Reading a minibinder interface on the phosphatase SixA

A phenylalanine ends the chain of the phosphohistidine phosphatase SixA from an Actinomycetes bacterium, offering a binder an aromatic ring just beyond the last helix. This protein, possibly one domain of a larger one, is the target of a 93-residue minibinder. All structures and outcomes here are computed, and none has been measured.

Target sequence: MSTTKLWVLRHGDAEEPGTKPDAERELTETGLDEARAAGAALKALGAVPDLILASPRVRAQQTATAAAGELGLEFETHQPLSGGFTATDALAVLAGRAGQTVVLIGHMPDLAIVVRDLSGAAVALRTGGLALLRGEGAAFELAVLLRPRETGAIATF

Starting binder: MIGETVDEKTGDIKLIAVPLEPGKYKLVIRKSPDSEVVVPFGLSPKEAAALEKLAKKAIAEYRELVKKDPKIKEALFEVDLKTGKVELLRVKK

This is the structural model for those sequences.
Amino acid sequence: MSTTKLWVLRHGDAEEPGTKPDAERELTETGLDEARAAGAALKALGAVPDLILASPRVRAQQTATAAAGELGLEFETHQPLSGGFTATDALAVLAGRAGQTVVLIGHMPDLAIVVRDLSGAAVALRTGGLALLRGEGAAFELAVLLRPRETGAIATF
Amino acid sequence: MIGETVDEKTGDIKLIAVPLEPGKYKLVIRKSPDSEVVVPFGLSPKEAAALEKLAKKAIAEYRELVKKDPKIKEALFEVDLKTGKVELLRVKK
């Protein structure tokens, strides 16, 4: 049986805090490029998601739109990703999805904490960065950590 | 995961190894003035040696592809540590 694959994607580079309500901050042009590159990288690798969930915050929605667009897929808004998202929340998403590939699009530090709590690995996830956890049941390992530099290189396919 | 895990400098090659499935690696290979090999954490010495051997084969195949068609910029391979298979999946010009 194939392993369950959980990708976490940090939203792309976004406008500085303090110029508008935080939930309304938009991606920069660089952030949009990062989001497209993340989706294109997943496509090039053949890592086709069964489910893409994104935080309701504008920058995450824009990231999901760009990334899912490169994959030719739809995404769903998942309110818990907006803040305080935990490893328990991630496992609840994965329940009943053994062997599937799920992408979660959200924020630091929550995504790094999920990676740590599921796999034991401490990571710094860059804007537009991807991490892959592979596992069965509740036991996961960190298999892949990609920065925009790597996703950009892979995306050229 | 960033850094050189292959002791031998590849010169003008950048390689990224992505293990989507256990024991199998997608290898993204391209020419780059900034030579680099990016591999996952936690490989045993045996796994690392096996991956290095197959990566070298993929790089050799990549160089032959570029020799035949200099417009080729990048290639995607899959290598299987269990079988030793090296398979070209795609090229990009």
């Amino acid at each position: 049986m194939s392993t369950t694959k959980l990708w976490v994607l940090r939203h792309g580079d976004a406008e500085e805090p303090g110029t508008k309500p935080d939930a309304e901050r938009e991606l920069t042009e660089t952030g949009l490029d990062e989001a497209r590159a993340a989706g294109a990288a997943l496509k090039a690798l053949g890592a086709v998601p069964d489910l893409i969930l994104a935080s309701p915050r504008v920058r995450a929605q824009q990231t999901a739109t760009a990334a899912a667009g490169e994959l030719g897929l739809e995404f769903e808004t998942h309110q818990p990703l907006s803040g305080g998202f935990t490893a328990t929340d991630a496992l609840a998403v994965l329940a009943g999805r053994a062997g599937q590939t799920v992408v979660l699009i959200g924020h630091m530090p929550d995504l790094a904490i999920v990676v740590r709590d599921l796999s034991g690995a401490a990571v710094a996830l860059r804007t537009g960065g991807l991490a892959l956890l592979r596992g069965e049941g509740a036991a996961f390992e960190l298999a892949v950590l990609l920065r925009p530099r790597e996703t950009g290189a892979i995306a050229t396919f | 995961m960033i850094g050189e895990t292959v002791d031998e400098k590849t010169g003008d090659i950048k390689l990224i190894a992505v293990p989507l499935e256990p024991g199998k690696y997608k290898l993204v290979i391209r020419k780059s003035p900034d030579s680099e090999v990016v591999v996952p954490f936690g490989l045993s010495p045996k796994e690392a040696a096996a991956l290095e051997k197959l990566a070298k084969k993929a790089i050799a195949e990549y160089r032959e592809l570029v020799k035949k068609d200099p417009k080729i910029k990048e290639a995607l391979f899959e290598v299987d540590l269990k079988t030793g298979k090296v398979e070209l999946l795609r090229v990009k010009k």

The site runs from the target's Phe157, past Ile154 and Leu45 on its helices, to Val144, Arg134 and Lys5 on its strands. Each step mutates the baseline, meaning the best design so far, which at first is the starting binder.

1. Problem: How does K26F/D34E/R90L, which alters two binder strands and a loop, compare with the baseline? Solution: It scores below it. In the baseline, the binder's Lys26 and Arg90 hydrogen bond to the backbone of the target's Leu45 and Ala44, respectively, while its Asp34 has no lasting contact. Phenylalanine and leucine side chains cannot donate such bonds, a possible cause, but the variant has no reliable pose to check.

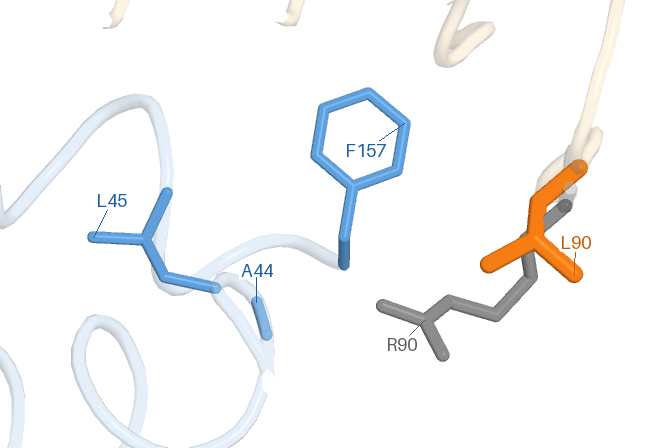
R90L beside the target's Ala44, Leu45 and Phe157, with the old side chain in gray, the new one in orange and target residues in blue. Throughout, dashed lines are the polar contacts of just the one model drawn; the discussion ignores those that don't recur across predictions.

2. Problem: What happens with I2L/K26A/D34P? Solution: The variant ranks lower, and its placement is uncertain. The binder's Ile2, in a loop, had rested on the target's Arg147. As in step 1, the binder gives up the Lys26 amine that reaches the target's backbone, but Asp34 also changes both times, so neither can be singled out.

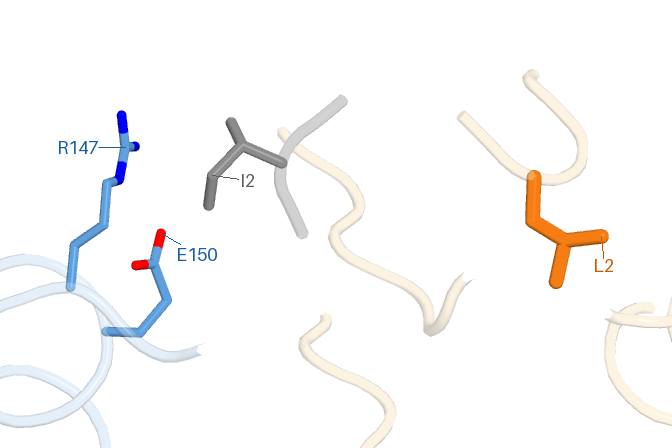
I2L near the target's Arg147 and Glu150, with the variant laid onto the earlier pose.

3. Problem: What does F41P do in a binder loop? Solution: It comes out far ahead in the prediction and becomes the baseline. The binder's Phe41 had no stable partner, whereas Pro41 lies against the target's Leu142. Binder Val38 also gains contact with target Glu150, and binder Glu36 forms a salt bridge with target Arg147. Proline restricts the backbone, so it may hold this stretch in a shape that fits while supplying a compact nonpolar surface.

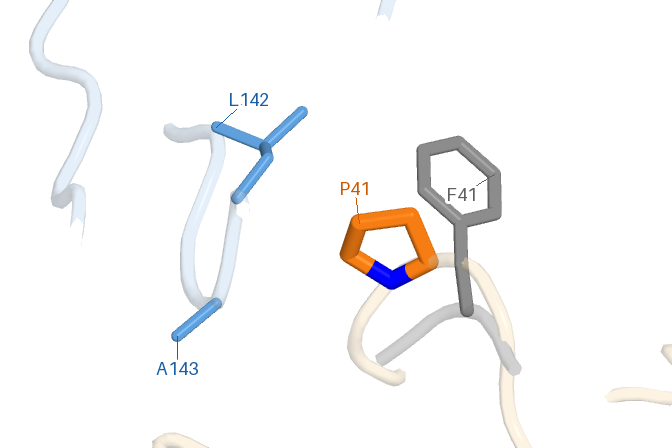
F41P beside the target's Leu142 and Ala143.

4. Problem: How does D12K/K14L fare, in a loop and the first strand? Solution: It ranks about level, and the baseline stays. Binder position 12 has no consistent contact either way. Lys14 only grazed the target's Arg149 and Ala153, and Leu14 just grazes Ala153. The binder's Arg30 gains hydrogen bonds to target Thr156 and the Ala153 backbone, perhaps offset by loss of the salt bridge from binder Glu36 to target Arg147.

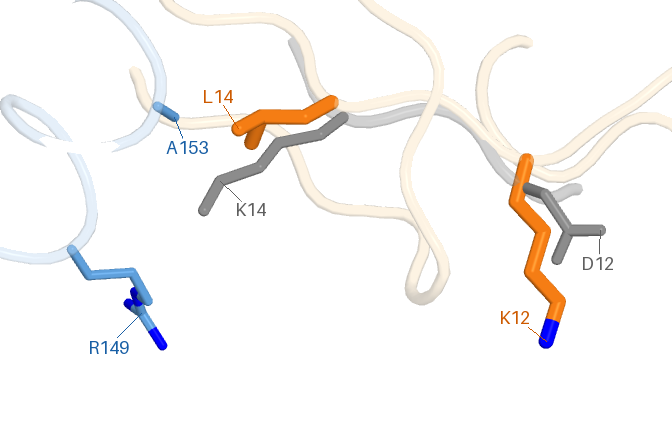
K14L/D12K, with the target's Arg149 and Ala153.

5. Problem: Where does K14L/I16L/E74A rank? Solution: It scores above the baseline, and all three mutations are carried forward. The binder's Leu16 covers the target's Glu150 and Ile154, as Ile16 did. Binder Ala74 keeps contact with target Phe157 but lacks the glutamate's hydrogen bond to Thr156. The binder's Arg30 bonds to that threonine and the Ala153 backbone, while its Val28 leaves target Ile154. Removing a charge beside the aromatic ring may help, but no mutation is isolated, and the same Arg30 bonds brought no net gain in step 4.

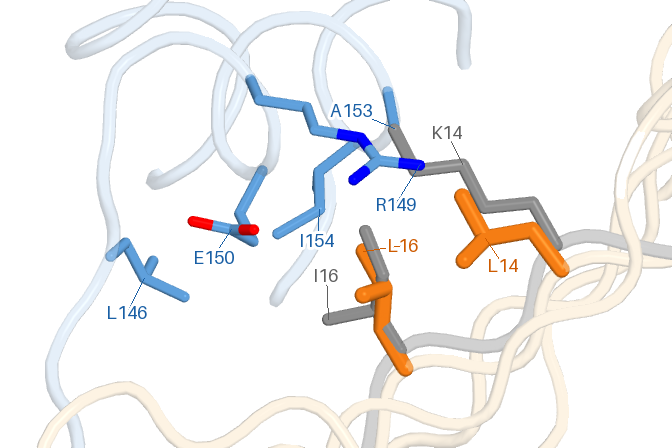
I16L/K14L facing the target's Leu146, Arg149, Glu150, Ala153 and Ile154.

6. Problem: What follows from P22R/A74I? Solution: It is predicted to destabilize the complex. The binder's Pro22, in a loop, nestled against the target's Thr3 and Arg134. Arg22 finds a salt bridge with target Glu141 but brings positive charge close to Arg134, which may outweigh it. Binder Ile74 still meets target Phe157. Elsewhere in the binder, Ile2 gains contact with target Arg147 and Lys92 bonds to the Phe157 backbone, while Lys26 stops resting on target Leu45.

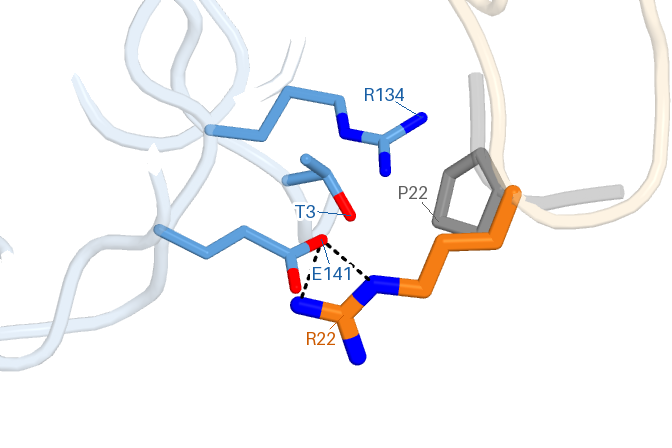
P22R among the target's Thr3, Arg134 and Glu141.

7. Problem: How does I2L/P19D/R90K perform? Solution: It ranks far lower. The binder's Asp19 keeps the backbone hydrogen bond to target Arg134 and adds a salt bridge, but gives up the proline's contact with Val144. Binder Lys90 stays on target Phe157 and bonds to its backbone, and Leu2 remains free of the target. Meanwhile, binder Glu21 loses its backbone bond to target Arg134, Pro22 leaves target Thr3, and Arg30 loses its bond to target Ala153. The new charge pair seems a poor trade for a well-seated loop, though the other mutations may contribute.

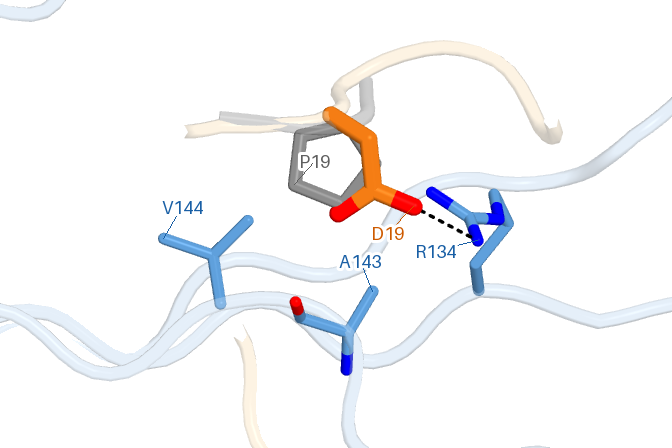
P19D beside the target's Arg134, Ala143 and Val144.

8. Problem: What is the effect of E21Q/P22Q in that same loop? Solution: It comes out behind in the prediction. The binder's Glu21 lay against the target's Ser2 and Lys5 and formed a salt bridge with the lysine. Gln21 retains only the backbone bond to target Arg134. Binder Gln22 merely brushes that arginine and misses the target's Thr3. Either mutation could account for the decline.

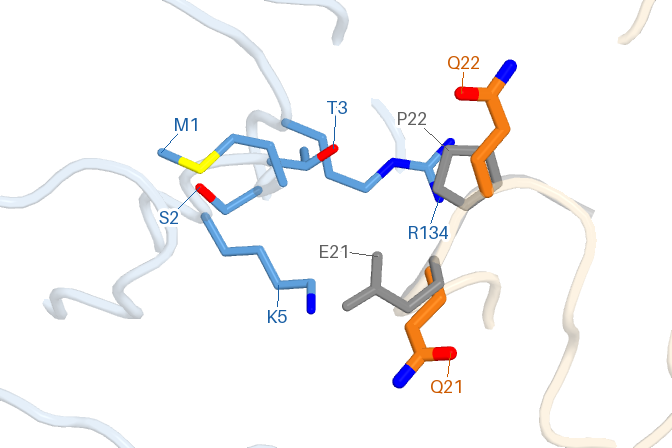
E21Q/P22Q near the target's Ser2, Thr3, Lys5 and Arg134.

9. Problem: And E21Q alone? Solution: It also scores below the baseline. The binder's Gln21 again keeps its backbone bond to target Arg134 but loses Ser2 and Lys5, and the unchanged Pro22 slips off target Thr3. Glutamine is nearly the size of glutamate but neutral, so the negative charge facing the target's Lys5 is probably what matters.

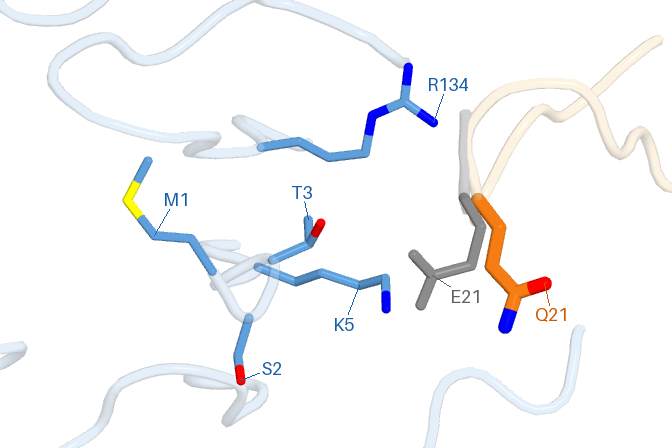
E21Q near the target's Ser2, Thr3, Lys5 and Arg134.

10. Problem: What does I2F/D12K do in two binder loops? Solution: It ranks higher, and both mutations join the baseline. Neither position keeps a steady hold on the target before or after, so the contacts do not explain the gain. D12K was part of the level result in step 4, but on a different baseline, which leaves the credit unresolved.

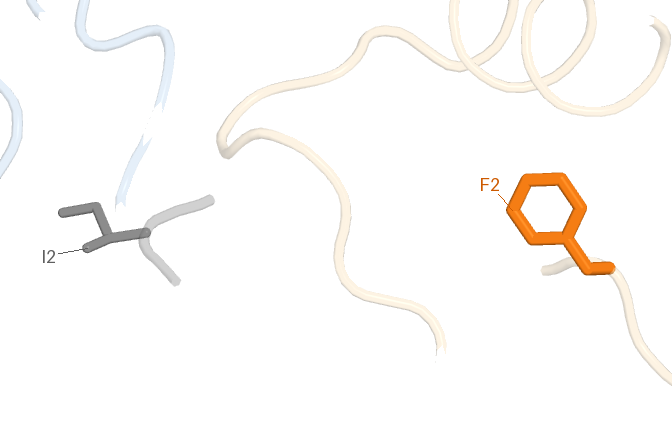
I2F, with the old binder laid onto the new pose and no target residue close enough to draw.

11. Problem: How does L20Y/P22S/A74R compare? Solution: It scores far below the baseline, with no dependable pose. The binder's Leu20 had sat among the target's Trp7, Leu45 and Ala47, a nonpolar spot that may not admit a larger, hydroxyl-bearing ring. The variant also removes binder Pro22 from beside target Thr3 and Arg134, and puts a long, charged side chain where binder Ala74 met target Phe157. Any of these could contribute.

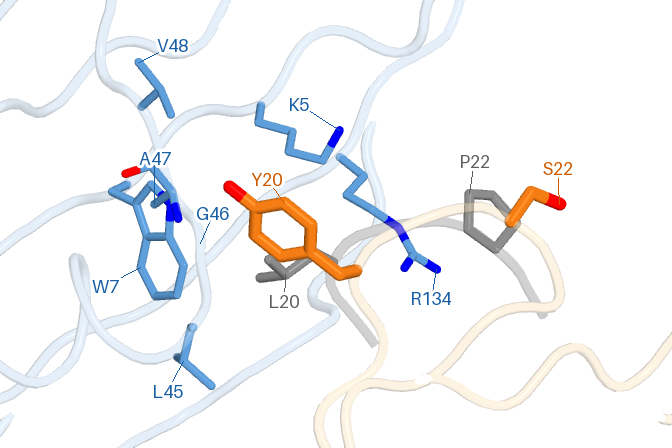
L20Y/P22S, with target residues including Lys5, Trp7, Leu45, Ala47 and Arg134.

12. Problem: What comes of R30L/P40V, in the second strand and a loop? Solution: It is predicted to destabilize the complex greatly. The binder's Leu30 still touches the target's Ala153 but cannot reproduce the arginine's hydrogen bonds to that backbone and to Thr156. Binder position 40 only skims target Ala143 either way. Binder Pro19 gains contact with Ala143, but Glu21 loses its close fit against target Lys5, and Pro22 against target Arg134. The missing bonds are a plausible cause, although losing Pro40 could also loosen the binder.

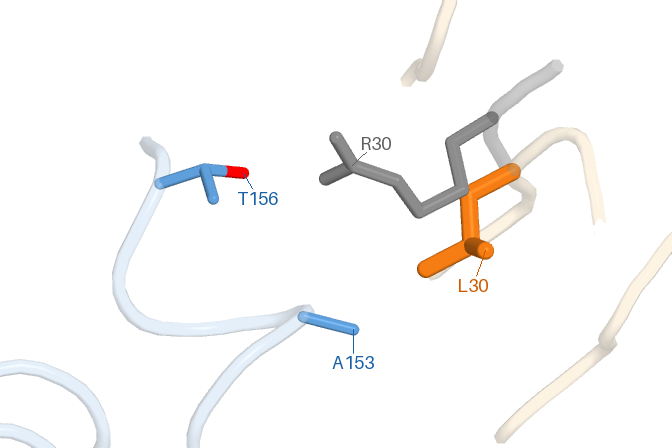
R30L beside the target's Ala153 and Thr156.

13. Problem: How does L20I/P22N fare? Solution: It comes out far behind in the prediction. Where the binder's Leu20 fitted against target Trp7, Leu45 and Ala47, Ile20 only brushes Lys5, Leu45 and Arg134. Binder Asn22 scarcely reaches that arginine. The binder's Pro19 picks up target Ala143 but loses its backbone bond to Arg134, and its Glu21 no longer lies snugly on target Lys5. Isoleucine branches closer to the backbone than leucine, so shape may matter here as well as oiliness, though the lost proline complicates that reading.

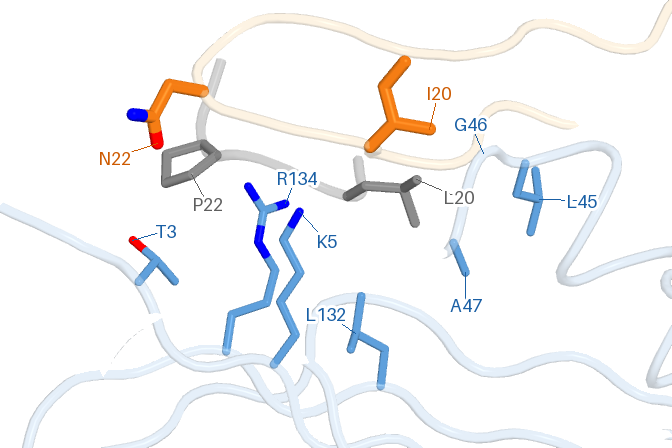
L20I/P22N, with target residues including Thr3, Lys5, Leu45, Ala47 and Arg134.

14. Problem: Where does K26I/V38N/A74I stand, with three binder strands altered? Solution: It ranks far lower, and its position on the target is unresolved. The mutations remove the binder amine that bonded to the target's Leu45 backbone, swap the valine against target Glu150 for a polar residue, and add bulk beside target Phe157. Their effects cannot be separated.

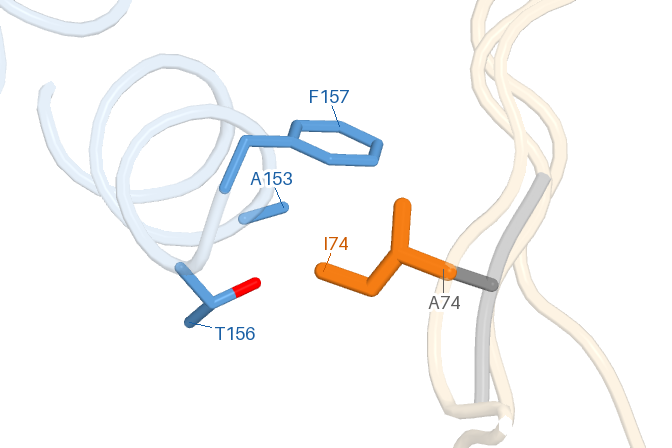
A74I beside the target's Ala153, Thr156 and Phe157.

15. Problem: What happens with L16Y/A74E/R90Y? Solution: It scores far below the baseline and yields no trustworthy pose. The binder's Leu16 had covered target Glu150 and Ile154, while its Ala74 and Arg90 touched target Phe157. Tyrosines might crowd these surfaces. The glutamate at 74 was present in earlier baselines, so it is unlikely to prevent docking alone.

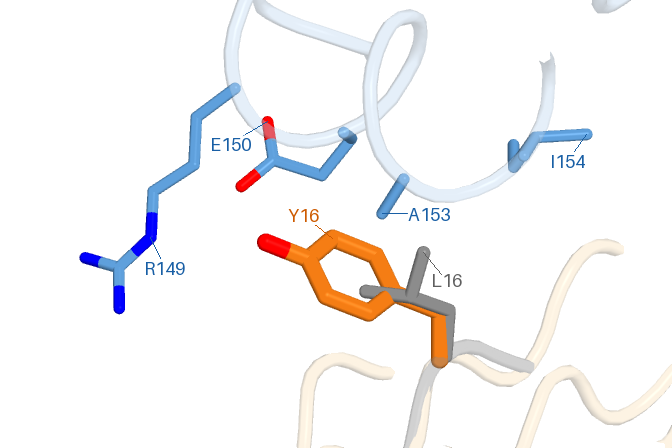
L16Y facing the target's Arg149, Glu150, Ala153 and Ile154, with the variant laid onto the earlier pose.

16. Problem: How does L16R/K26W/K92L rank? Solution: It falls far behind in the prediction, with its placement in doubt. Binder Arg16 would bring charge toward the target's nonpolar Ile154, and Trp26 would replace the slender lysine at target Leu45. Binder Leu92 replaces another lysine, which lay along target Thr156 and Phe157. Poor fit at any of these is possible.

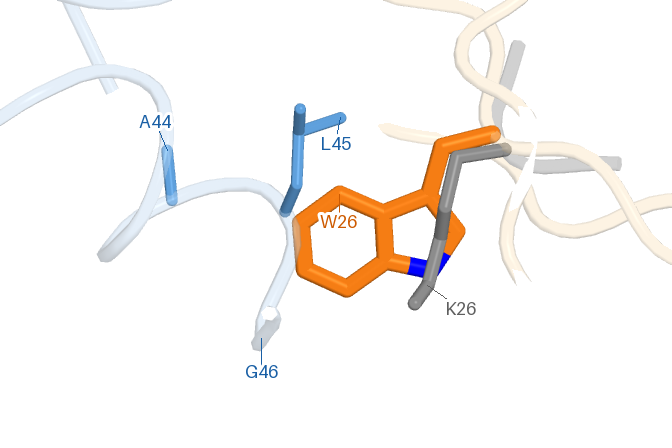
K26W near the target's Ala44, Leu45 and Gly46, with the variant laid onto the earlier pose.

17. Problem: What does P19E/E21S do? Solution: It is predicted to destabilize the complex markedly. The binder's Glu19 keeps the backbone bond to target Arg134, leans on it and forms a salt bridge, but leaves Val144. Binder Ser21 hydrogen bonds to target Lys5 while losing the salt bridge, the Ser2 contact and the backbone bond to Arg134. As in step 7, a new ion pair apparently cannot repay the disruption of this loop.

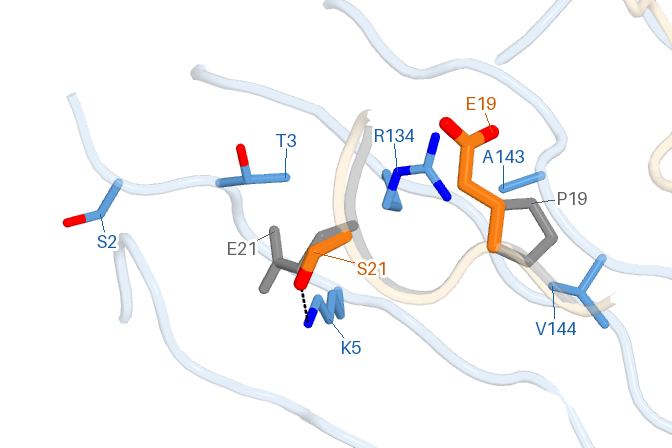
P19E/E21S, with target residues including Ser2, Lys5, Arg134 and Val144.

The best design overall is the baseline from step 10, carrying I2F/D12K/K14L/I16L/F41P/E74A. It ranks far higher than the start, and its interface is predicted with confidence.

Final binder: MFGETVDEKTGKILLLAVPLEPGKYKLVIRKSPDSEVVVPPGLSPKEAAALEKLAKKAIAEYRELVKKDPKIKAALFEVDLKTGKVELLRVKK

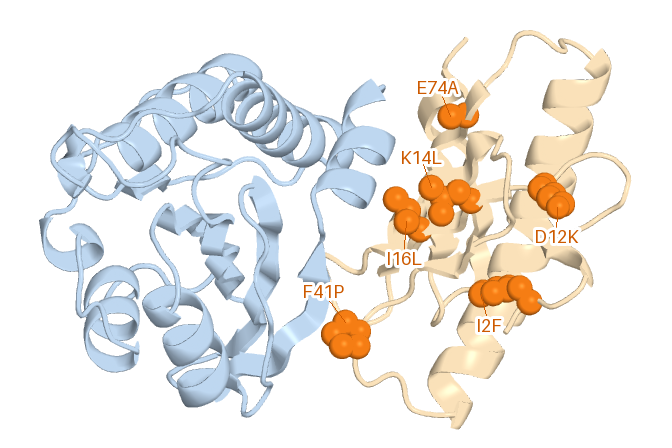
The whole final complex, with the target in pale blue, the binder in pale orange and side chains that differ from the start as orange spheres.

For this target, the predictions favor a closely fitted binder loop: Pro19 on the target's Val144, Leu20 among its Trp7, Leu45 and Ala47, Glu21 paired with its Lys5, and Pro22 against its Thr3 and Arg134. The clearest evidence, from single mutations, supports the negative charge at binder position 21 and a proline at 41 against target Leu142.

Elsewhere, the favored design sets aliphatic side chains on the target's nonpolar surfaces: Leu16 on Ile154, Val18 on Leu45 and Val144, and Val28, Ala74 and Leu76 around Phe157, which the binder's Arg90 and Lys92 also flank. Long hydrogen bond donors, binder Lys26 and Arg30, reach the target's backbone at Leu45 and Ala153.

The predictions disfavor neutralizing binder Glu21. Less certainly, since these mutations come in groups, they argue against replacing Lys26 or Arg30 with nonpolar residues, trading Pro19 or Pro22 for salt bridges, reshaping Leu20, or enlarging the side chains at binder positions 16 and 74.